User: The target is the chemotaxis response regulator CheY from Selenomonas.

Target sequence: MKILLAEDDRLSRDFLEGFMKVYGDCDSAADGMEAIDNVLESMKMHEPYGLLCLDLMLPKVDGLKVLEIVRRLEEQYHVPAAERMRVIIMTAIADVNVIDQAFKLGCDAYASKPIDTEKIQKVMADLGLAQ

Starting binder: MRKKLIKEIIKVLKKHGAEYKIEAEGESLEITISKDGLSKETVEKIMKEILEVVLEIAGKIPFMTREDDEENNTQILKYELEGLDEDN

The predicted pose of the binder on its target:
Amino acid sequence: MKILLAEDDRLSRDFLEGFMKVYGDCDSAADGMEAIDNVLESMKMHEPYGLLCLDLMLPKVDGLKVLEIVRRLEEQYHVPAAERMRVIIMTAIADVNVIDQAFKLGCDAYASKPIDTEKIQKVMADLGLAQ
Amino acid sequence: MRKKLIKEIIKVLKKHGAEYKIEAEGESLEITISKDGLSKETVEKIMKEILEVVLEIAGKIPFMTREDDEENNTQILKYELEGLDEDN
Repeated sequence: MKILLAEDDRLSRDFLEGFMKVYGDCDSAADGMEAIDNVLESMKMHEPYGLLCLDLMLPKVDGLKVLEIVRRLEEQYHVPAAERMRVIIMTAIADVNVIDQAFKLGCDAYASKPIDTEKIQKVMADLGLAQ
Repeated sequence: MRKKLIKEIIKVLKKHGAEYKIEAEGESLEITISKDGLSKETVEKIMKEILEVVLEIAGKIPFMTREDDEENNTQILKYELEGLDEDN
């Protein structure tokens, strides 16, 4: 499984990569534009990401807009709902309206920072991504 | 917090006339909501109101997922809540 980690803080990105590499090959994006470019390139190359770990607080293009755009790309490429990339939001934002909007835009999970590795393992299992 | 949280979630579900199942194990809480007889807008309102209750009582952002089970016409909400099992 290919995994994209969209996080602008290098220490957070390095920690997340070290944890997530057991689930698949990880690419990193430090801003929202890079995240969108990576997703689009992966679809053009017929090697789509299976998982996007997405912080909402990203430079250039914020995470909610990234989510909206990547879901539109999947629709344009006629990706069936059962085969679409899983999206886990990983952020410090605790606003009910933001969380509700993230799910309405099509994220599959929402996880708080700091990331609890036991809790994220449970989320990975709930999404059918554990081994 | 388990008893209080489940009680308040049930109030939301009953307010909207939803059929439901609630399972709690350890720090995991799972809520299954039947979509039968409910509009998409009502199901969305139920989920938002449940989220409001969870955030207020837990005092922290839980780890959460949402799954639409089309086969059973249900919406499944899963929360991983630190301290949930300490109410028992």

Reply: All structures and binding changes here are computed predictions, not experimental observations.

User: Is complex formation favoured or disfavoured by changing the binder's S to G at position 28 and E to N at position 80?

Reply: Disfavoured, in the prediction. The binder's E80, on strand 4, lies against target K119 and K122 and forms a salt bridge with K119, whereas N80 only grazes K122. On strand 2, G28 gives up the serine's faint contact with K122, and binder E27 also loses its bridge to K119. Lost charge pairing is a plausible cause, though the two changes cannot be separated.

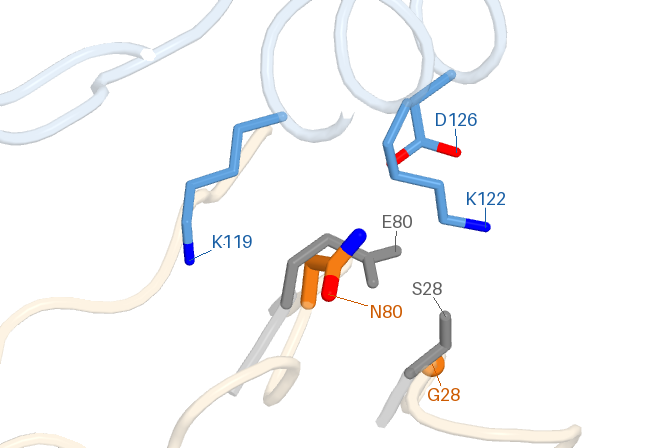
S to G at position 28 and E to N at position 80, with old side chains gray, new ones orange, and target K119, K122 and D126 blue. Here and below, any dashes link polar atoms that lie close in one sampled model; the description keeps to bonds found in a majority of the models.

User: Is I to L at position 61, with E to K at position 80, likely to hurt the interaction?

Reply: Yes, it is predicted to hurt. In the binder's loop, L61 still touches target A94, Y110 and S112 but loses a backbone hydrogen bond to S112. Binder K80 puts a positive charge beside target K122, and both salt bridges to K119 disappear again. Repulsion may contribute, but so may the loop change.

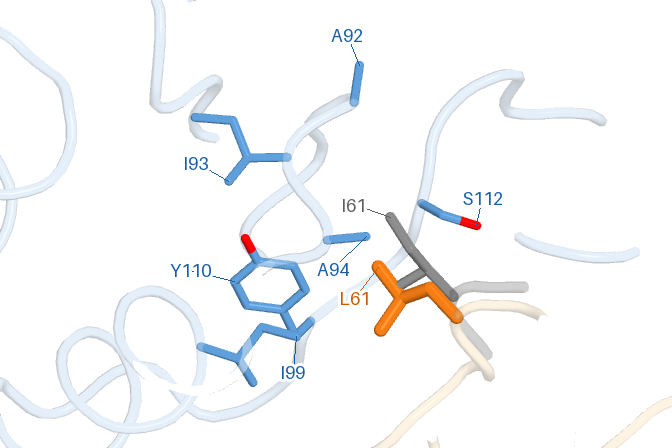
I to L at position 61, with target A94, I99, Y110 and S112.

User: Give me a call on F to K at position 63: keep, cut, or indifferent?

Reply: Cut; predicted binding is far worse. From strand 3, the binder's F63 spreads over target A111, I115, D116, K119, I120 and V123. Lysine retains only A111 and K119, and binder I61 leaves target Y110. A positive charge probably sits poorly on this largely nonpolar patch next to another lysine.

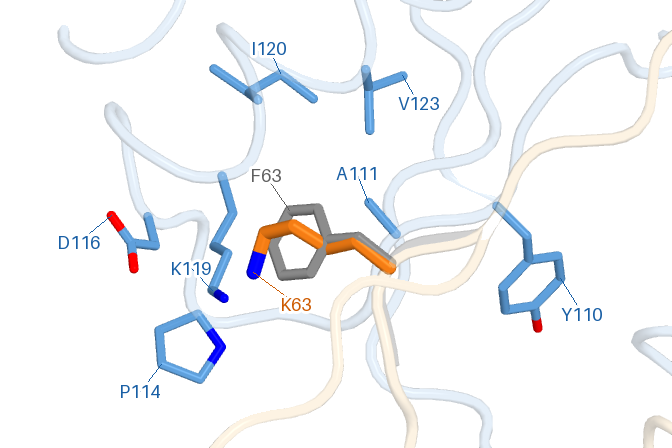
F to K at position 63, with target A111, K119, I120 and V123.

User: With F to H at position 63, would the binder lose grip on the target?

Reply: Yes, its modelled grip loosens. Histidine keeps a ring, yet of phenylalanine's target contacts it holds only A111 and K119. Binder I61 also loses target Y110, and binder T65 loses V123. The more polar ring seems a poor match for the patch.

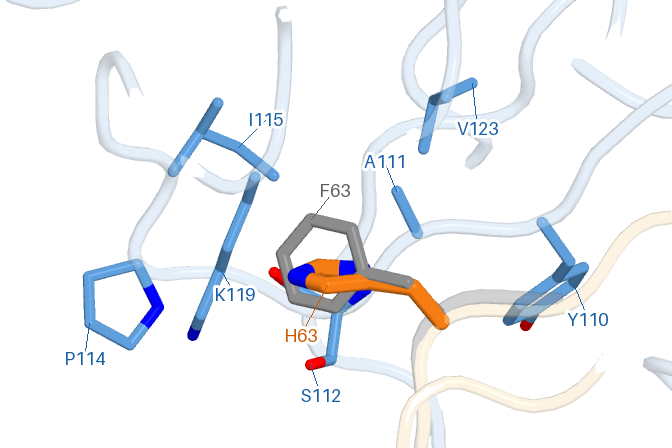
F to H at position 63, with target A111, I115, K119 and V123.

User: Claim: the variant with F to D at position 63 and the parent sequence bind about equally. True or false?

Reply: False; the variant is predicted to bind worse. Binder D63 gains a salt bridge with target K119 and a hydrogen bond to the S112 backbone, but no longer reaches I115, D116, I120 or V123. Meanwhile binder E27 loses its own bridge to K119. The new polar bonds apparently do not repay the losses.

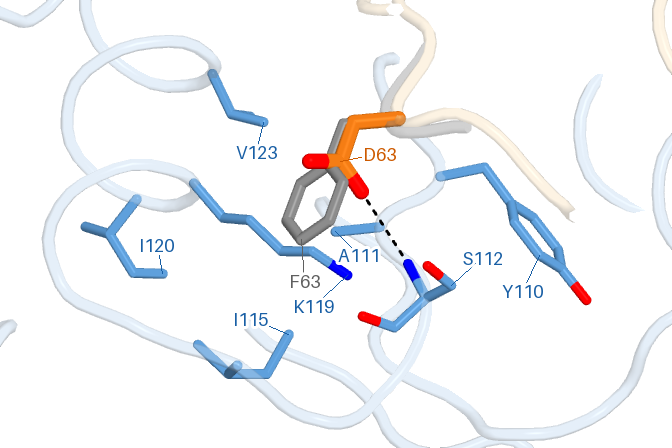
F to D at position 63, with target A111, S112, K119 and V123.

User: I'm deciding whether to order M to W at position 64. Does it bind better or worse than the parent sequence?

Reply: Far worse, by prediction. Like methionine, tryptophan on strand 3 rests against target I99, F103 and Y110 and pairs with the Y110 backbone. However, binder K48 loses target D100, and binder R66 loses its backbone bond to D108. This suggests that the bulky ring disturbs the fit around it.

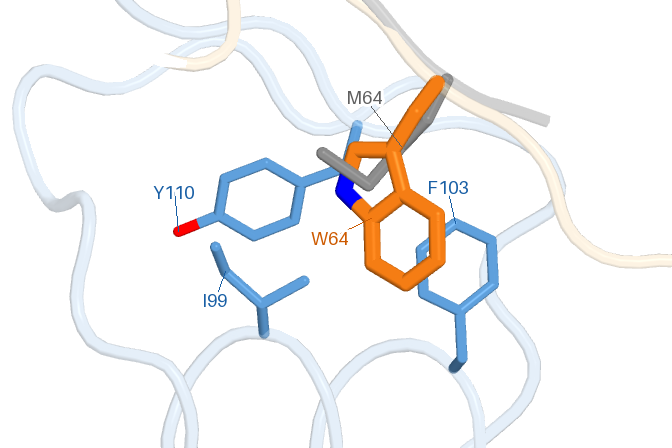
M to W at position 64, with target I99, F103 and Y110.

User: Is complex formation favoured or disfavoured by L to I at position 51?

Reply: Favoured, in the model, and this variant becomes the parent sequence. Both side chains reach from helix 2 to target V96 and I99. Elsewhere, binder I61 gains target I99, binder T65 trades A109 and V123 for L127, and binder F63 leaves D116. Isoleucine branches closer to the backbone and may seat the helix differently, though the contacts give no clear cause.

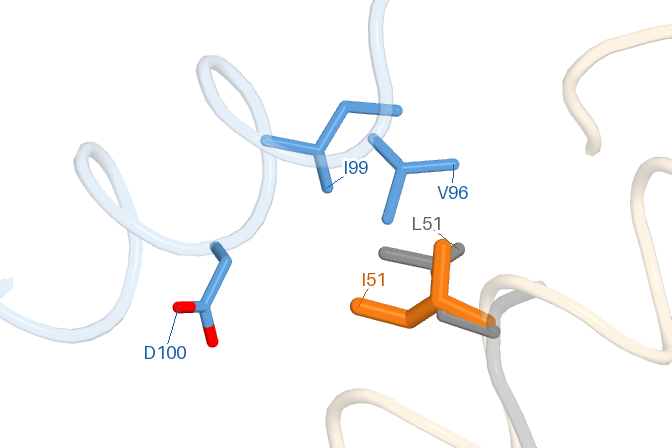
L to I at position 51, with target V96, I99 and D100.

User: Is E to Q at position 52, with E to V at position 80, likely to hurt the interaction?

Reply: Yes, weaker binding is expected. On helix 2, binder Q52 touches target V96 just as glutamate does. Binder V80, however, has no lasting target contact, where E80 lies against K119 and K122. Removing an acid near those lysines is the likelier cause, but this pair does not isolate it.

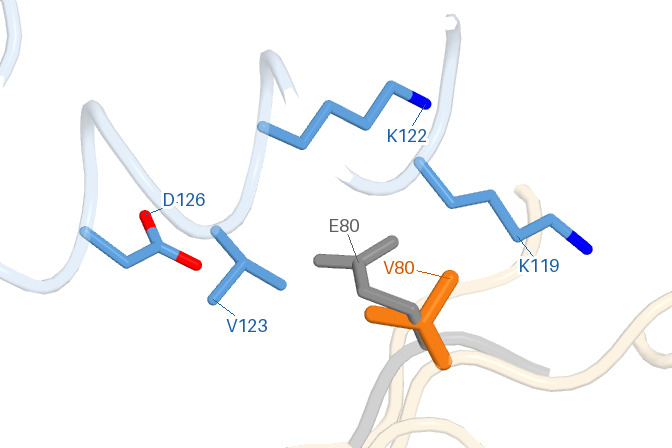
E to V at position 80, with target K119, K122, V123 and D126.

User: Keep, cut, or indifferent on L to F at position 55?

Reply: Indifferent; predicted binding is flat, and leucine stays. The binder's L55, on helix 2, sits against target V96, while phenylalanine merely brushes A94 and V96. Binder I61 loses packing with target Y110 and S112, and binder F63 regains D116. The extra bulk seems to find no snug place.

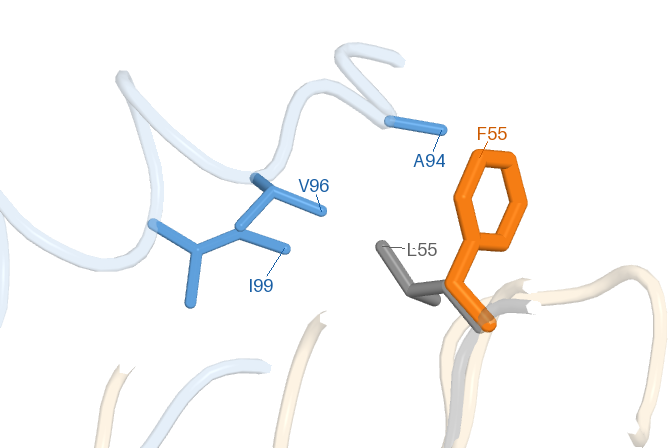
L to F at position 55, with target A94, V96 and I99.

User: With F to T at position 63 and E to Q at position 67, would the binder lose grip?

Reply: No, its computed grip tightens, and both changes enter the parent sequence. Binder F63 covers target A111, K119, I120 and V123, whereas T63 keeps only V123, so its contacts do not explain the gain. Further along strand 3, Q67 drops glutamate's slight contact with target D126, and binder T65 now meets that residue. Removing an acid near D126 may ease repulsion, and threonine generally suits strands, but neither change can take the credit alone.

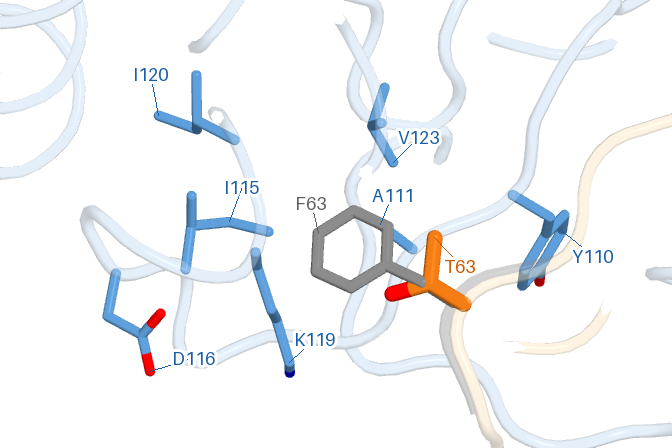
F to T at position 63, with target A111, K119, I120 and V123.

User: Claim: M to I at position 64 binds about as well as the parent sequence. True or false?

Reply: True, as modelled, so methionine stays. Isoleucine lets go of target I99 but keeps F103 and the backbone bond to Y110. Among other shifts, binder M47 gains target F103 while binder I61 loses S112. A medium-sized nonpolar side chain appears sufficient here.

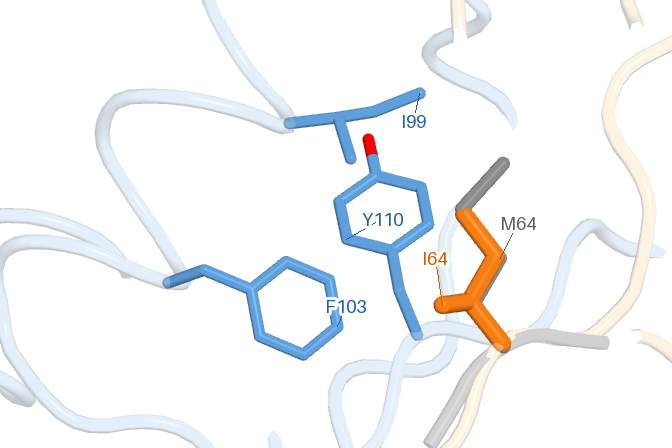
M to I at position 64, with target I99, F103 and Y110.

User: I'm considering ordering T to R at position 65. Is it better or worse than the parent sequence?

Reply: Worse; predicted binding drops. Both residues contact target A109, D126 and L127 from strand 3, and arginine forms no salt bridge with D126 despite its charge. The contacts leave the drop unexplained.

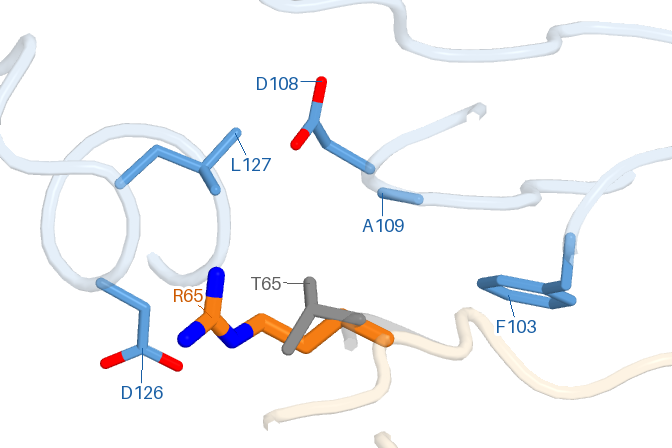
T to R at position 65, with target A109, D126 and L127.

User: Is complex formation favoured or disfavoured by K to Y at position 48 together with K to Y at position 78?

Reply: Disfavoured, according to the prediction. On helix 2, binder Y48 preserves lysine's contacts with target V96 and D100 and its hydrogen bond to N97. On strand 4, binder Y78 still touches target D126 but cannot form the salt bridge. Losing positive charge near two target acids may be the cost, with each position's share unknown.

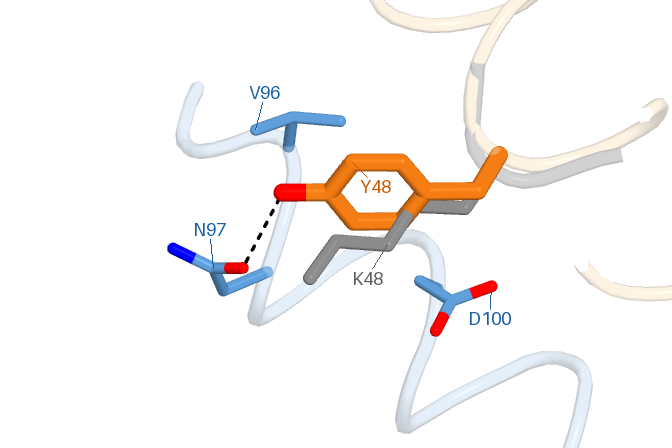
K to Y at position 48, with target V96, N97 and D100.

User: Is R to P at position 66 likely to hurt the interaction?

Reply: Yes, the modelled interaction weakens. Proline stays against target F103, as arginine does, but the backbone hydrogen bond to target D108 is gone. Proline has no amide hydrogen and restricts the backbone, so it probably disrupts the pairing of strand 3 with the target.

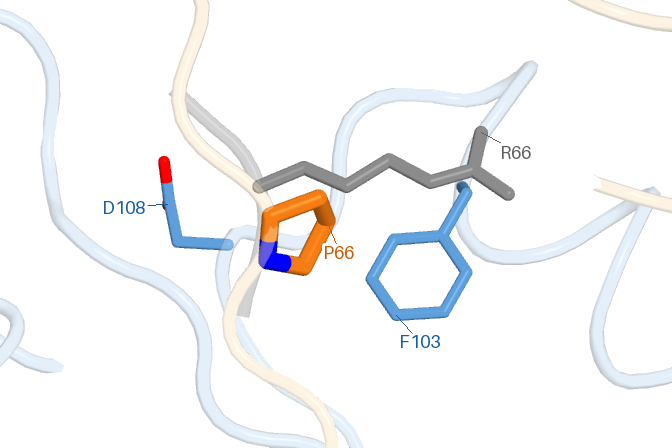
R to P at position 66, with target F103 and D108.

User: Give me a call on E to R at position 52: keep, cut, or indifferent?

Reply: Indifferent; computed binding is about level, and the parent sequence stands. Either side chain leans on target V96, and nothing else shifts. Valine is uncharged, which may be why reversing the charge matters so little.

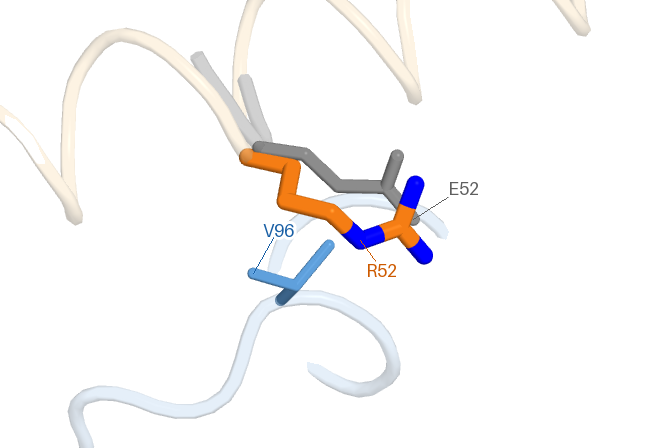
E to R at position 52, with target V96.

User: Would M to A at position 64 make the binder lose grip?

Reply: Yes, its predicted grip loosens greatly. Alanine keeps the backbone bond to target Y110 but is too short to reach I99 or F103, both of which methionine touches. Since isoleucine gives up I99 without penalty, covering F103 looks like the important job, provided the side chain is less bulky than tryptophan.

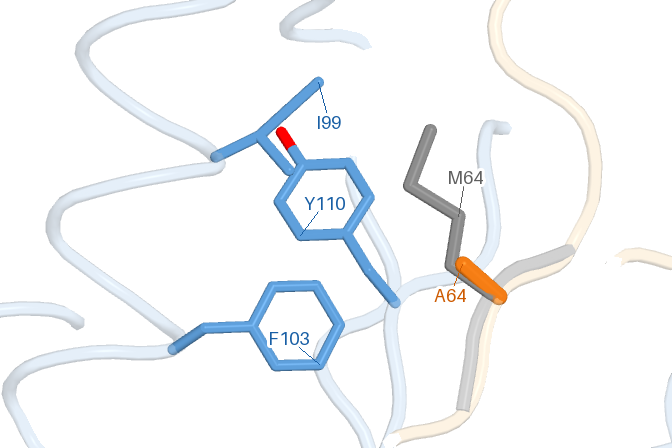
M to A at position 64, with target I99, F103 and Y110.

User: Claim: P to N at position 62 and the parent sequence bind about equally. True or false?

Reply: False; the variant is predicted to bind better and becomes the parent sequence. The binder's P62, at the start of strand 3, only skims target Y110. N62 makes backbone hydrogen bonds with target S112 and rests against K119. Replacing proline frees an amide hydrogen and likely extends the strand pairing. That seems to outweigh binder I61 losing packing with target A94 and S112, and binder K60 approaching the like-charged K119.

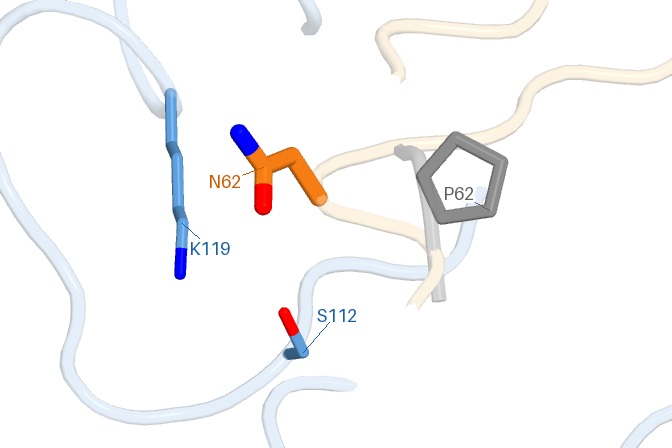
P to N at position 62, with target S112 and K119.

User: I'm deciding whether to order E to D at position 52. Does it bind better or worse than the parent sequence?

Reply: Neither; expected binding is about the same, so glutamate stays. The shorter aspartate hardly reaches target V96, which glutamate lies against. As with arginine, the result suggests that this side chain contributes little.

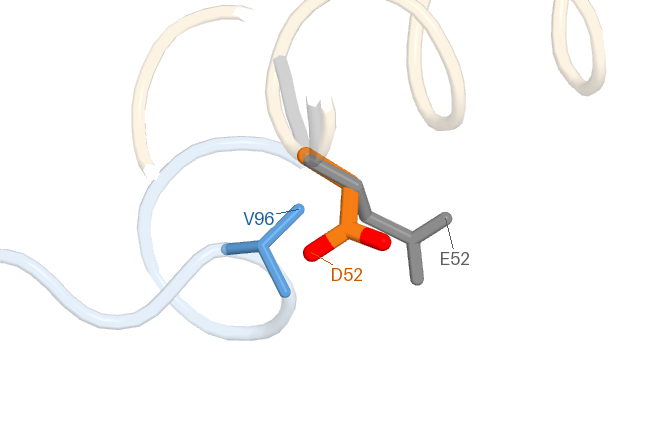
E to D at position 52, with target V96.

User: Is complex formation favoured or disfavoured by R to E at position 66?

Reply: Neither; it is predicted to be essentially unaffected, and arginine stays. Glutamate preserves both the contact with target F103 and the backbone bond to D108. Set beside the proline variant, this implies that the backbone matters more here than the charge.

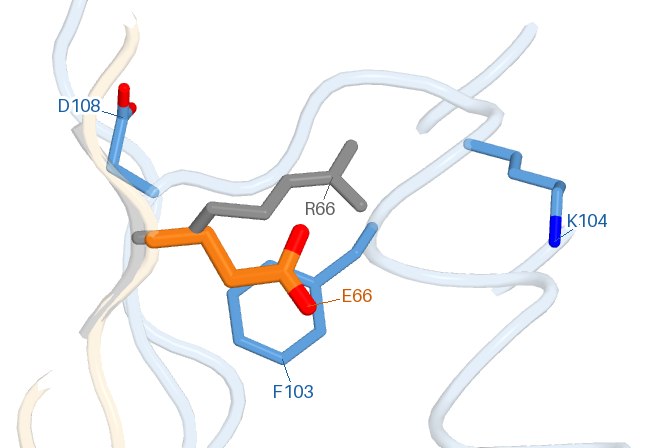
R to E at position 66, with target F103, K104 and D108.

User: Which design comes out best overall?

Reply: The one carrying L to I at position 51, P to N at position 62, F to T at position 63 and E to Q at position 67. It is predicted to bind far better than the starting binder, and its interface is modelled with confidence.

Final sequence: MRKKLIKEIIKVLKKHGAEYKIEAEGESLEITISKDGLSKETVEKIMKEIIEVVLEIAGKINTMTRQDDEENNTQILKYELEGLDEDN

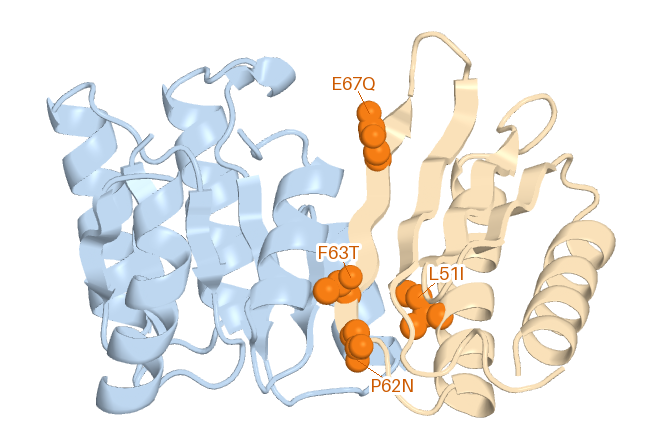
The whole final complex, with the target pale blue, the binder pale orange, and side chains that differ from the start as orange spheres.

User: What does this target want from a binder?

Reply: The predictions favour a strand that pairs with the target's backbone, joining binder positions 62, 64 and 66 to target S112, Y110 and D108. Proline is best avoided at 62 and 66, although 66 accepts either charge. Position 64 does best with a medium nonpolar side chain, methionine or isoleucine, against target F103, while alanine and tryptophan fare far worse. At 63, facing target A111 and V123, threonine is favoured when accompanied by glutamine at 67, whereas lysine, histidine and aspartate fall below phenylalanine. Threonine is also preferred to arginine at 65.

On helix 2, the predictions favour isoleucine at 51 against target V96 and I99, and are more tolerant at 52 and 55. They also lean toward keeping binder K48 near target N97 and D100, binder K78 near target D126, and binder E80 near target K122. That evidence comes only from paired changes, but it argues against removing these complementary charges or placing a positive one at 80.